A binder for the thioredoxin-dependent peroxiredoxin from Acidobacteriota faces a mixed chemical surface. The site consists largely of loops, where hydrophobic side chains lie close to positive charges and exposed backbone groups, and covering any polar group means paying for the water it loses. The binder here is a helical minibinder of 75 residues. All structures and changes in binding are computational predictions, not experimental observations.

Target sequence: MLFAAALAALSLSAAGLKPGMAAPSFSAQDQNGRTVKLADFAGKSTVVLYFYPKDDTPGCTKEACSLRDGFAAIQAKGAVILGVSADDVASHAAFAEKYHLPFPILADPGHAIIDAYGVRMPVMGIAKRVTFIIGRDGVIREILSDVKAAEHDQQVLKALASL

Starting binder: MSDEELMRLLQAAALEMEEMVERMRRQGMSIPDMRRELEALRRRYEDIPSEDFDDLADVALDRLREEERRRRRRR

Modelled complex:
Amino acid sequence: MLFAAALAALSLSAAGLKPGMAAPSFSAQDQNGRTVKLADFAGKSTVVLYFYPKDDTPGCTKEACSLRDGFAAIQAKGAVILGVSADDVASHAAFAEKYHLPFPILADPGHAIIDAYGVRMPVMGIAKRVTFIIGRDGVIREILSDVKAAEHDQQVLKALASL
Amino acid sequence: MSDEELMRLLQAAALEMEEMVERMRRQGMSIPDMRRELEALRRRYEDIPSEDFDDLADVALDRLREEERRRRRRR
């Protein structure tokens, strides 16, 4: 009974990540055409990897601006911020320039990162709004799935403080 | 509302928005027409948080804007 329910839950969440699991690796270009890999931060920084639906929409702009405004405090906790959406490099470049975003946003138009992290919406080819906190050892420490866009820097800082 | 229930509502709304974009592409309808239809859809999906609905709606509007750009090139 308990084992059957647990197996069904694991089967449904086969692509679903949990704290304590290794974060899937990735390699993608940021808004400046530079290649960013998860491995670049191994042993060096906690990674705040946030997924969002689409550049330059009201909710996604609010979230990015919140993280921009909290950027110095997040860095002071030993963390870097990486954004991910299915938009291409050119879209990211325009978005980052328009709102002065100081962190890399990774282009994932092929959905390789989005699918590896299990955050793809079933329709429209966009990512769900979810944030992963990944330790310096590459292990997922926390997953923030109830994102409050205008306050997301505070949600991230709270998660970082509890590490 | 559970994350699973929210996801089902978002999927249903997104499918309607995709059908709306396709219809408007065929009929040559305008961005203001699309906005009016999206507001009617919002009322049918009022349990979806505004930010989540807006994210989907903005993707749908962007698709129609791209179609208008393509039609101008073919003129």

## Step 1: position 63

R63->L, in helix 3, is predicted to be detrimental to binding relative to the starting design. The arginine lies against target M124 and hydrogen-bonds to its backbone, whereas leucine only grazes it and has no side-chain donor. Binder E18 also loses its bond to that backbone, suggesting that polar contacts matter even beside a methionine. R63 stays.

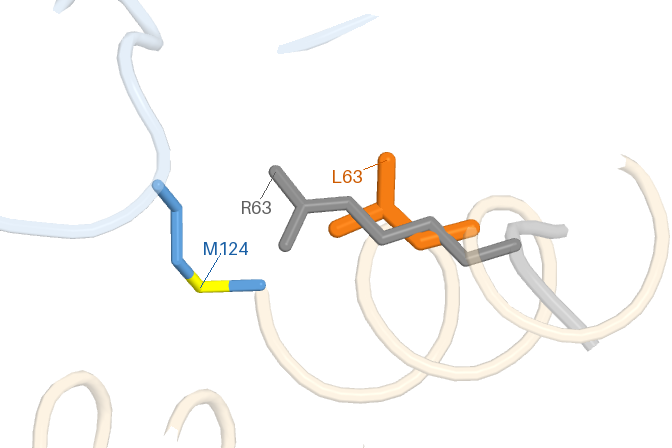
R63->L beside target M124, with the old side chain gray, the new one orange and target residues blue. Throughout, dashed lines are the polar contacts of just the one model drawn; a bond that most other predictions lack is treated as absent in the text.

## Step 2: positions 15 and 59

Engineered into the starting design, L15->P and V59->R greatly loosen predicted binding. L15 in helix 1 touches target V123, while V59 in helix 3 sits against target K54, M124 and I126. The variant cannot be placed reliably and is dropped. Proline may distort its helix, and arginine may crowd a largely nonpolar spot beside a lysine.

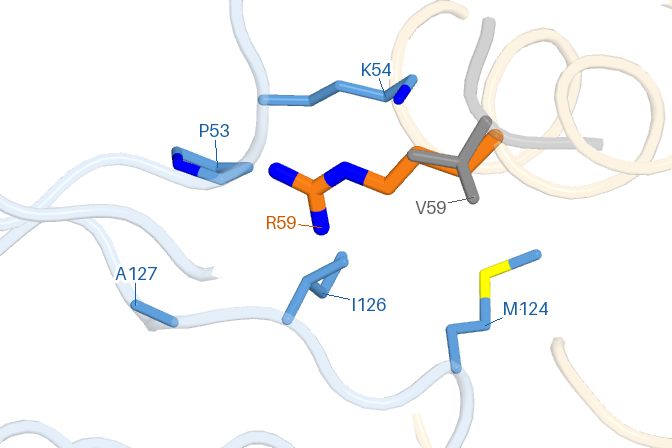
V59->R overlaid on the earlier pose, near target K54, M124 and I126.

## Step 3: positions 7 and 51

One would expect the variant with M7->F and E51->Y to bind more tightly than the starting design. In helix 1, F7 keeps the methionine's contacts with target M121 and K128. In helix 3, position 51 trades a salt bridge with target K62 for packing against target G59 and A149 and hydrogen bonds to the backbone of V147 and A149. Either ring could be responsible, and both are carried forward.

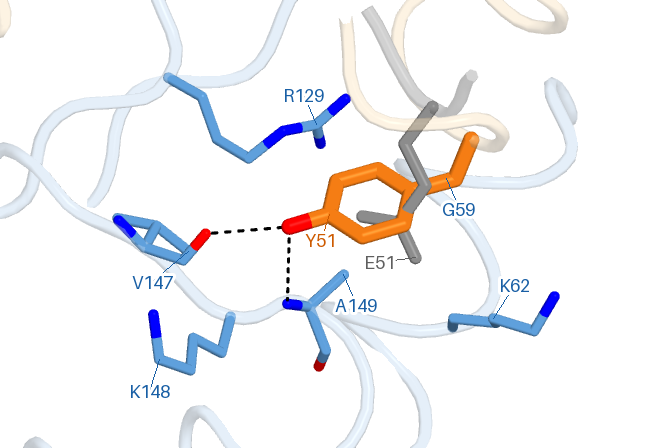
E51->Y among target G59, K62, V147 and A149.

## Step 4: positions 15, 60 and 63

With L15->I, A60->I and R63->E, the modelled variant looks like a much worse binder than the best design so far. I15 lets go of target V123, and I60 packs more fully against target M124. Position 63 leaves M124 and its backbone for target K54, and the pose shifts. Losing that hydrogen bond again may contribute, though no mutation is isolated. None is kept.

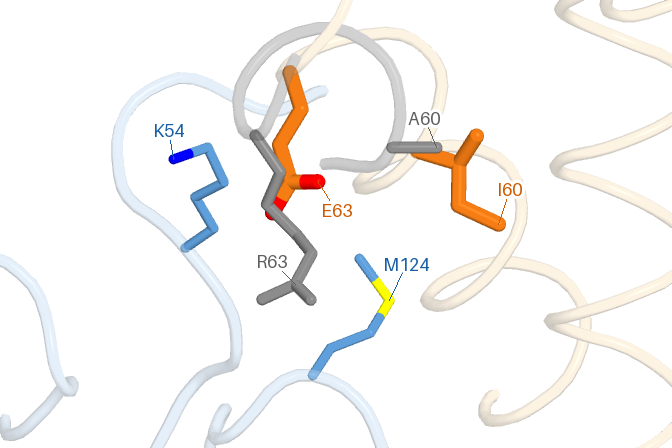
R63->E and A60->I with target K54 and M124.

## Step 5: positions 7, 15 and 55

The variant with F7->L, L15->V and D55->N should, by prediction, bind far less tightly than the best design so far. No dependable pose emerges, and it is discarded. Binder D55 in helix 3 had hydrogen-bonded to target T57 and the backbone of G59 and C60, and paired with target R129. Neutral asparagine could weaken this network, but the smaller helix 1 side chains may also cost packing.

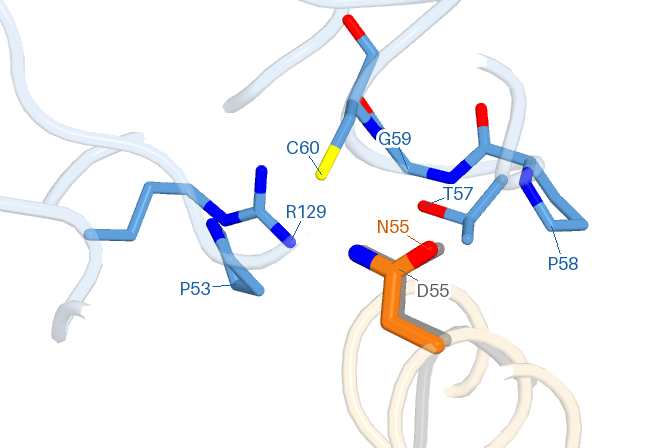
D55->N overlaid on the earlier pose, near target T57, G59, C60 and R129.

## Step 6: positions 15, 52 and 56

L15->R, D52->E and L56->V together are predicted to be strongly detrimental relative to the best design so far. Position 15 still touches target V123, position 52 still pairs with target R129, and V56 packs against target M124, which leucine only brushed. Binder E18 loses target M124, and binder Y51 its bond to target A149. These modest changes hardly explain so large a drop. The set is rejected.

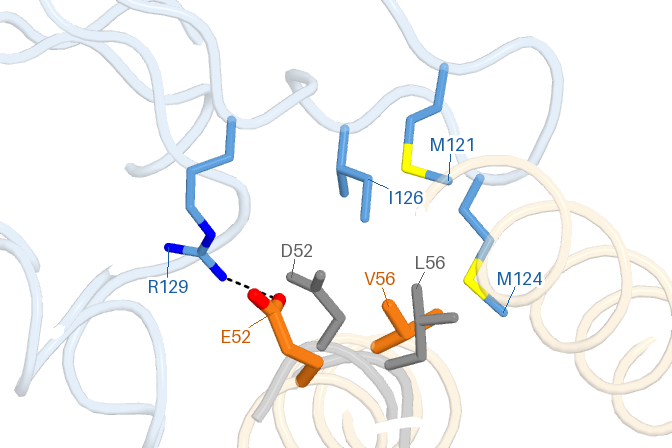
L56->V and D52->E with target M121, M124, I126 and R129.

## Step 7: positions 3 and 59

Introduced into the best design so far, D3->N and V59->P sharply loosen computed binding. D3 in helix 1 had hydrogen-bonded to target S145, and V59 had nestled against target K54, M124 and I126. The variant has no trustworthy placement and is dropped. Proline, which interrupts a helix's backbone hydrogen bonds, is a plausible but unproven cause.

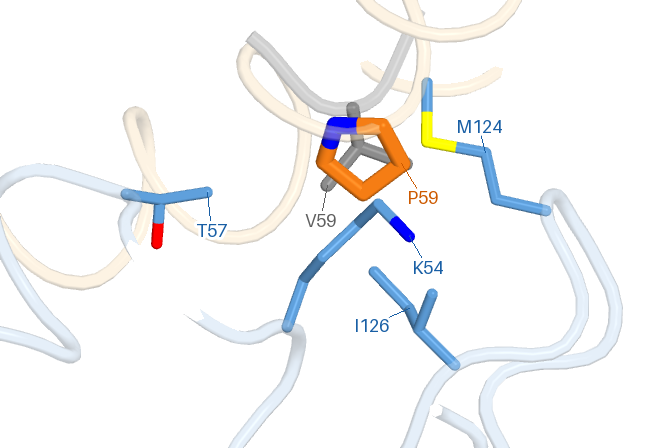
V59->P overlaid on the earlier pose, near target K54, T57, M124 and I126.

## Step 8: position 3

One would expect the D3->S variant to bind more tightly than the best design so far. Like aspartate, serine touches target S145, but its hydrogen bond goes to the backbone, which a small neutral hydroxyl may approach more easily. Binder Q11 also regains contact with target P122. S3 is carried forward.

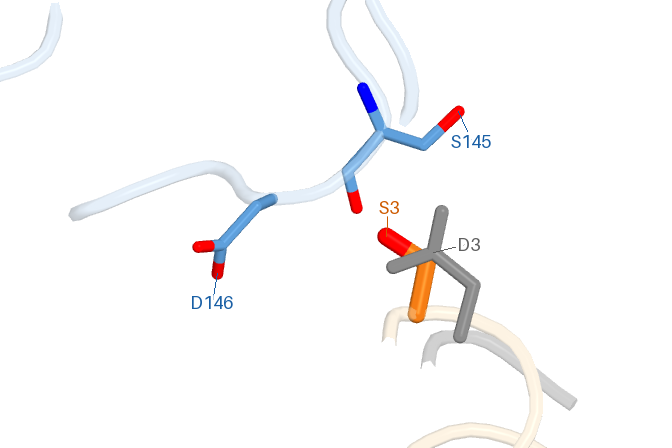
D3->S beside target S145 and D146.

## Step 9: position 7

The F7->Y variant looks, in the model, like neither a better nor a worse binder than the best design so far. Phenylalanine now rests on target K128. Tyrosine adds contact with target M121 and a hydrogen bond to the backbone of target R129, gains that may only repay the cost of desolvating its hydroxyl. F7 stays.

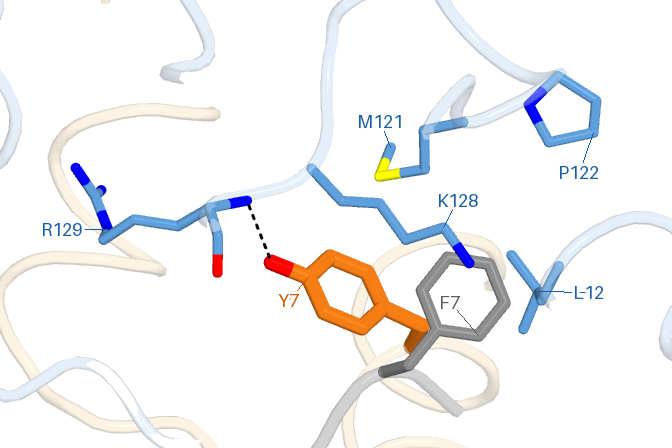
F7->Y among target M121, P122, K128 and R129.

## Step 10: position 11

The Q11->Y variant is expected to bind about as well as the best design so far. This helix 1 position moves from target M121 and P122 to P122 and V123. Meanwhile binder A14 loses target V123 and binder D58 loses target T57, so the ring seems to redistribute contact without net benefit. Q11 is retained.

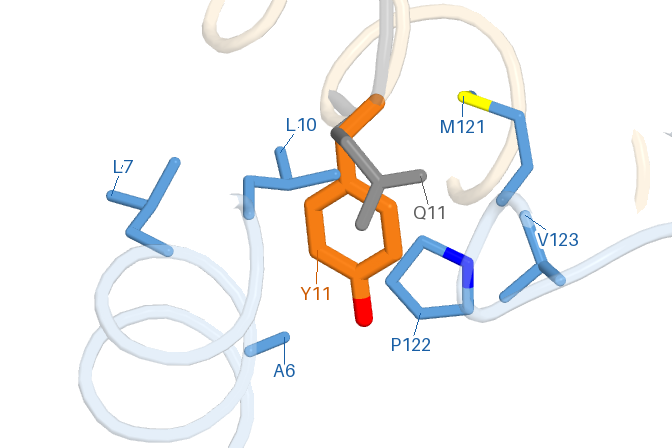
Q11->Y near target M121, P122 and V123, with the old binder overlaid on the new pose.

## Step 11: positions 15 and 56

L15->H with L56->K is predicted to be highly detrimental relative to the best design so far. L15 had covered target V123, and L56 had lightly touched target M121, M124 and I126. Polar replacements probably suit these greasy neighbours poorly, although there is no reliable pose to show how. Both leucines stay.

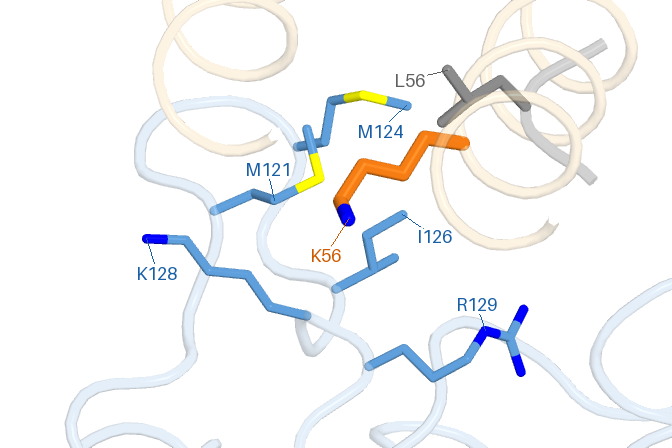
L56->K near target M121, M124, I126, K128 and R129.

## Step 12: position 7

Engineered into the best design so far, F7->M loosens predicted binding. Both side chains lie against target K128, so the contacts alone do not explain the loss. A rigid ring may cover the lysine's aliphatic stem better than a flexible chain, which would also fit tyrosine matching phenylalanine. F7 is kept.

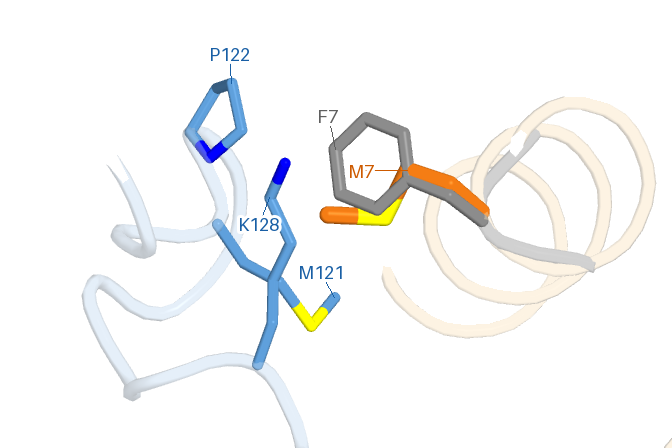
F7->M beside target M121, P122 and K128.

## Step 13: positions 15 and 54

One would expect the variant with L15->W and D54->M to bind far more weakly than the best design so far. Tryptophan still meets target V123, but M54 in helix 3 barely reaches target P58, against which aspartate packed. Binder Y51 also loses its hydrogen bond to target A149. Contacts gained elsewhere apparently fail to compensate, and the pair is dropped.

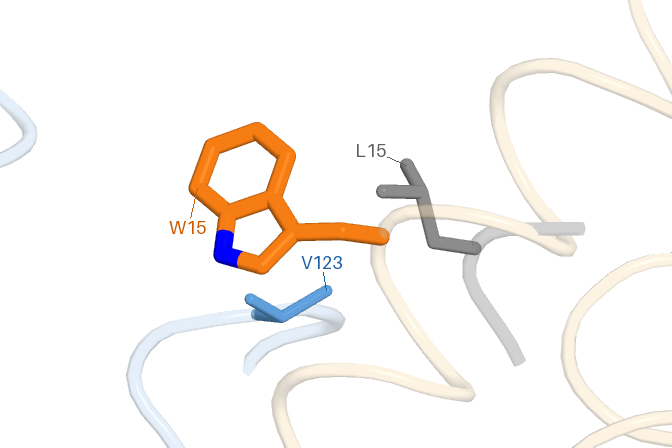
L15->W beside target V123.

## Step 14: positions 10, 11 and 22

With L10->M, Q11->E and E22->D, all in helix 1, the modelled variant looks like a better binder than the best design so far. M10 packs against target M121, which leucine only skimmed. E11 keeps target M121 and P122 and adds V123, including a backbone hydrogen bond. Position 22 makes no lasting contact either way, while binder D62 gains a salt bridge with target K54. Closer engagement of the target loop probably helps, but the mutations are not separated, and all three are carried forward.

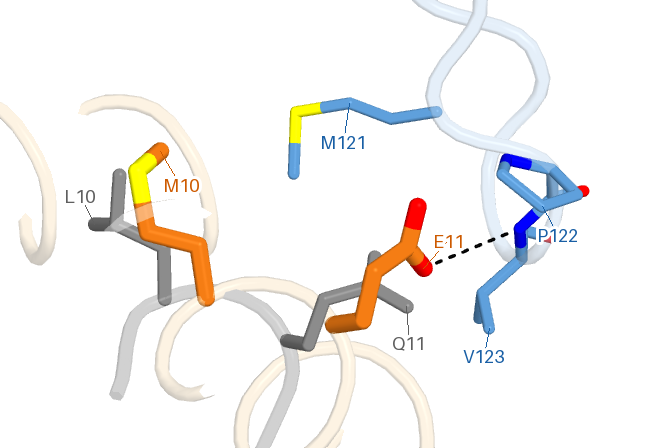
Q11->E and L10->M with target M121, P122 and V123.

## Step 15: positions 17, 18 and 55

The variant with M17->Y, E18->Y and D55->N should, by prediction, bind much less tightly than the best design so far. It finds no convincing pose and is discarded. M17 and E18 in helix 1 had both touched target M124, where two rings may be too bulky. Asparagine again removes the charge that pairs with target R129.

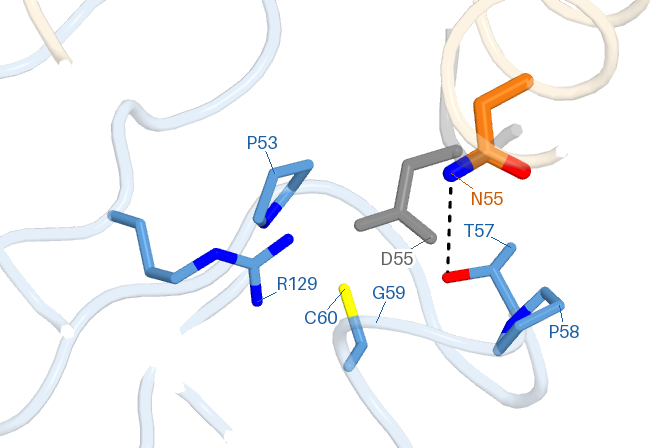
D55->N near target T57, G59, C60 and R129.

## Step 16: positions 54 and 62

D54->A with D62->R, both in helix 3, is predicted to be detrimental relative to the best design so far. Alanine keeps the contact with target P58. Position 62 exchanges its salt bridge with target K54 for hydrogen bonds to the backbone of the target's D55 and D56, and binder S3 loses its bond to target D146. This step cannot apportion the loss, and neither mutation is kept.

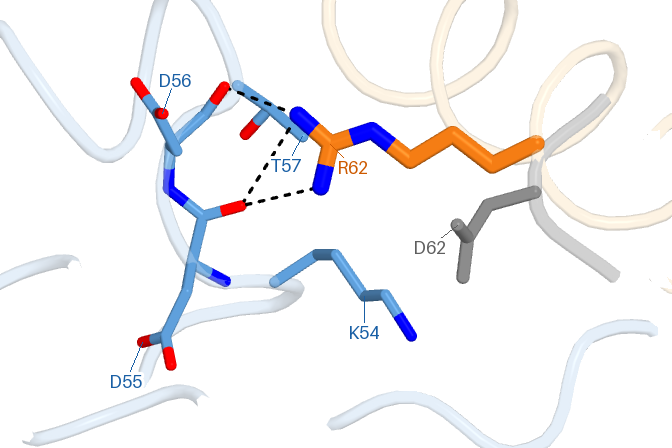
D62->R with target K54, D55, D56 and T57.

## Step 17: positions 46 and 54

Built into the best design so far, E46->A and D54->A greatly loosen predicted binding. Position 46, in a binder loop, has no stable target contact before or after, and A54 still touches target P58, so the contacts offer no explanation. Removing two acids might weaken attraction to this basic site or unsettle the binder's fold. Both acids stay.

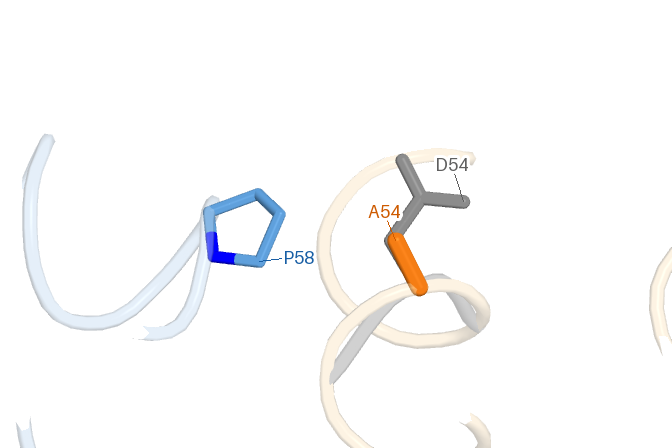
D54->A beside target P58.

## Step 18: position 62

One would expect the D62->R variant to bind about as tightly as the best design so far. Hydrogen bonds to the backbone of target D55 and D56 again replace the salt bridge with target K54, apparently an even trade. This points to D54->A, alone or in combination, as the liability in step 16. D62 is retained.

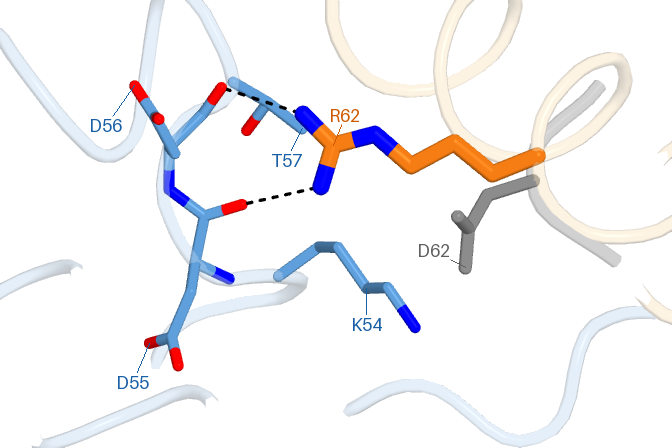
D62->R near target K54, D55, D56 and T57.

## The resulting design

The best design overall comes from step 14 and is predicted to bind far better than the start, with a confidently modelled interface. It carries D3->S, M7->F, L10->M, Q11->E, E22->D and E51->Y.

Final binder: MSSEELFRLMEAAALEMEEMVDRMRRQGMSIPDMRRELEALRRRYEDIPSYDFDDLADVALDRLREEERRRRRRR

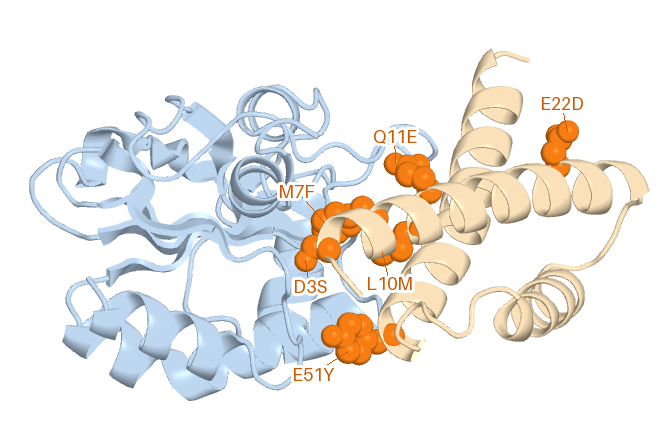
The final complex, with the target pale blue, the binder pale orange and side chains that differ from the start as orange spheres.

## What this target wants

On binder helix 1, the predictions favor a small hydrogen-bonding residue at position 3, facing the backbone of target S145 and D146, and an aromatic ring at position 7 against target K128. Single mutations support both choices. Binder M10, A14, L15, M17 and E18 cover the hydrophobic target loop from M121 to M124, while binder E11 bonds to its backbone.

On helix 3, they favor pairing nonpolar packing with backbone hydrogen bonds and complementary charge. Binder Y51 reaches target A149, binder V59 sits against target M124 and I126, and binder R63 bonds to the M124 backbone. Among the binder's acids, D52 and D55 meet target R129, D54 rests on target P58, and D62 and E66 meet target K54, although position 62 also accepts arginine.

The predictions argue against replacing R63 with leucine or returning position 7 to methionine. With less certainty, because these mutations come only in combinations, they also disfavor replacing L15, removing the acids at positions 46, 54 or 55, placing positive charge at 56 or 59, and putting proline in either contacting helix.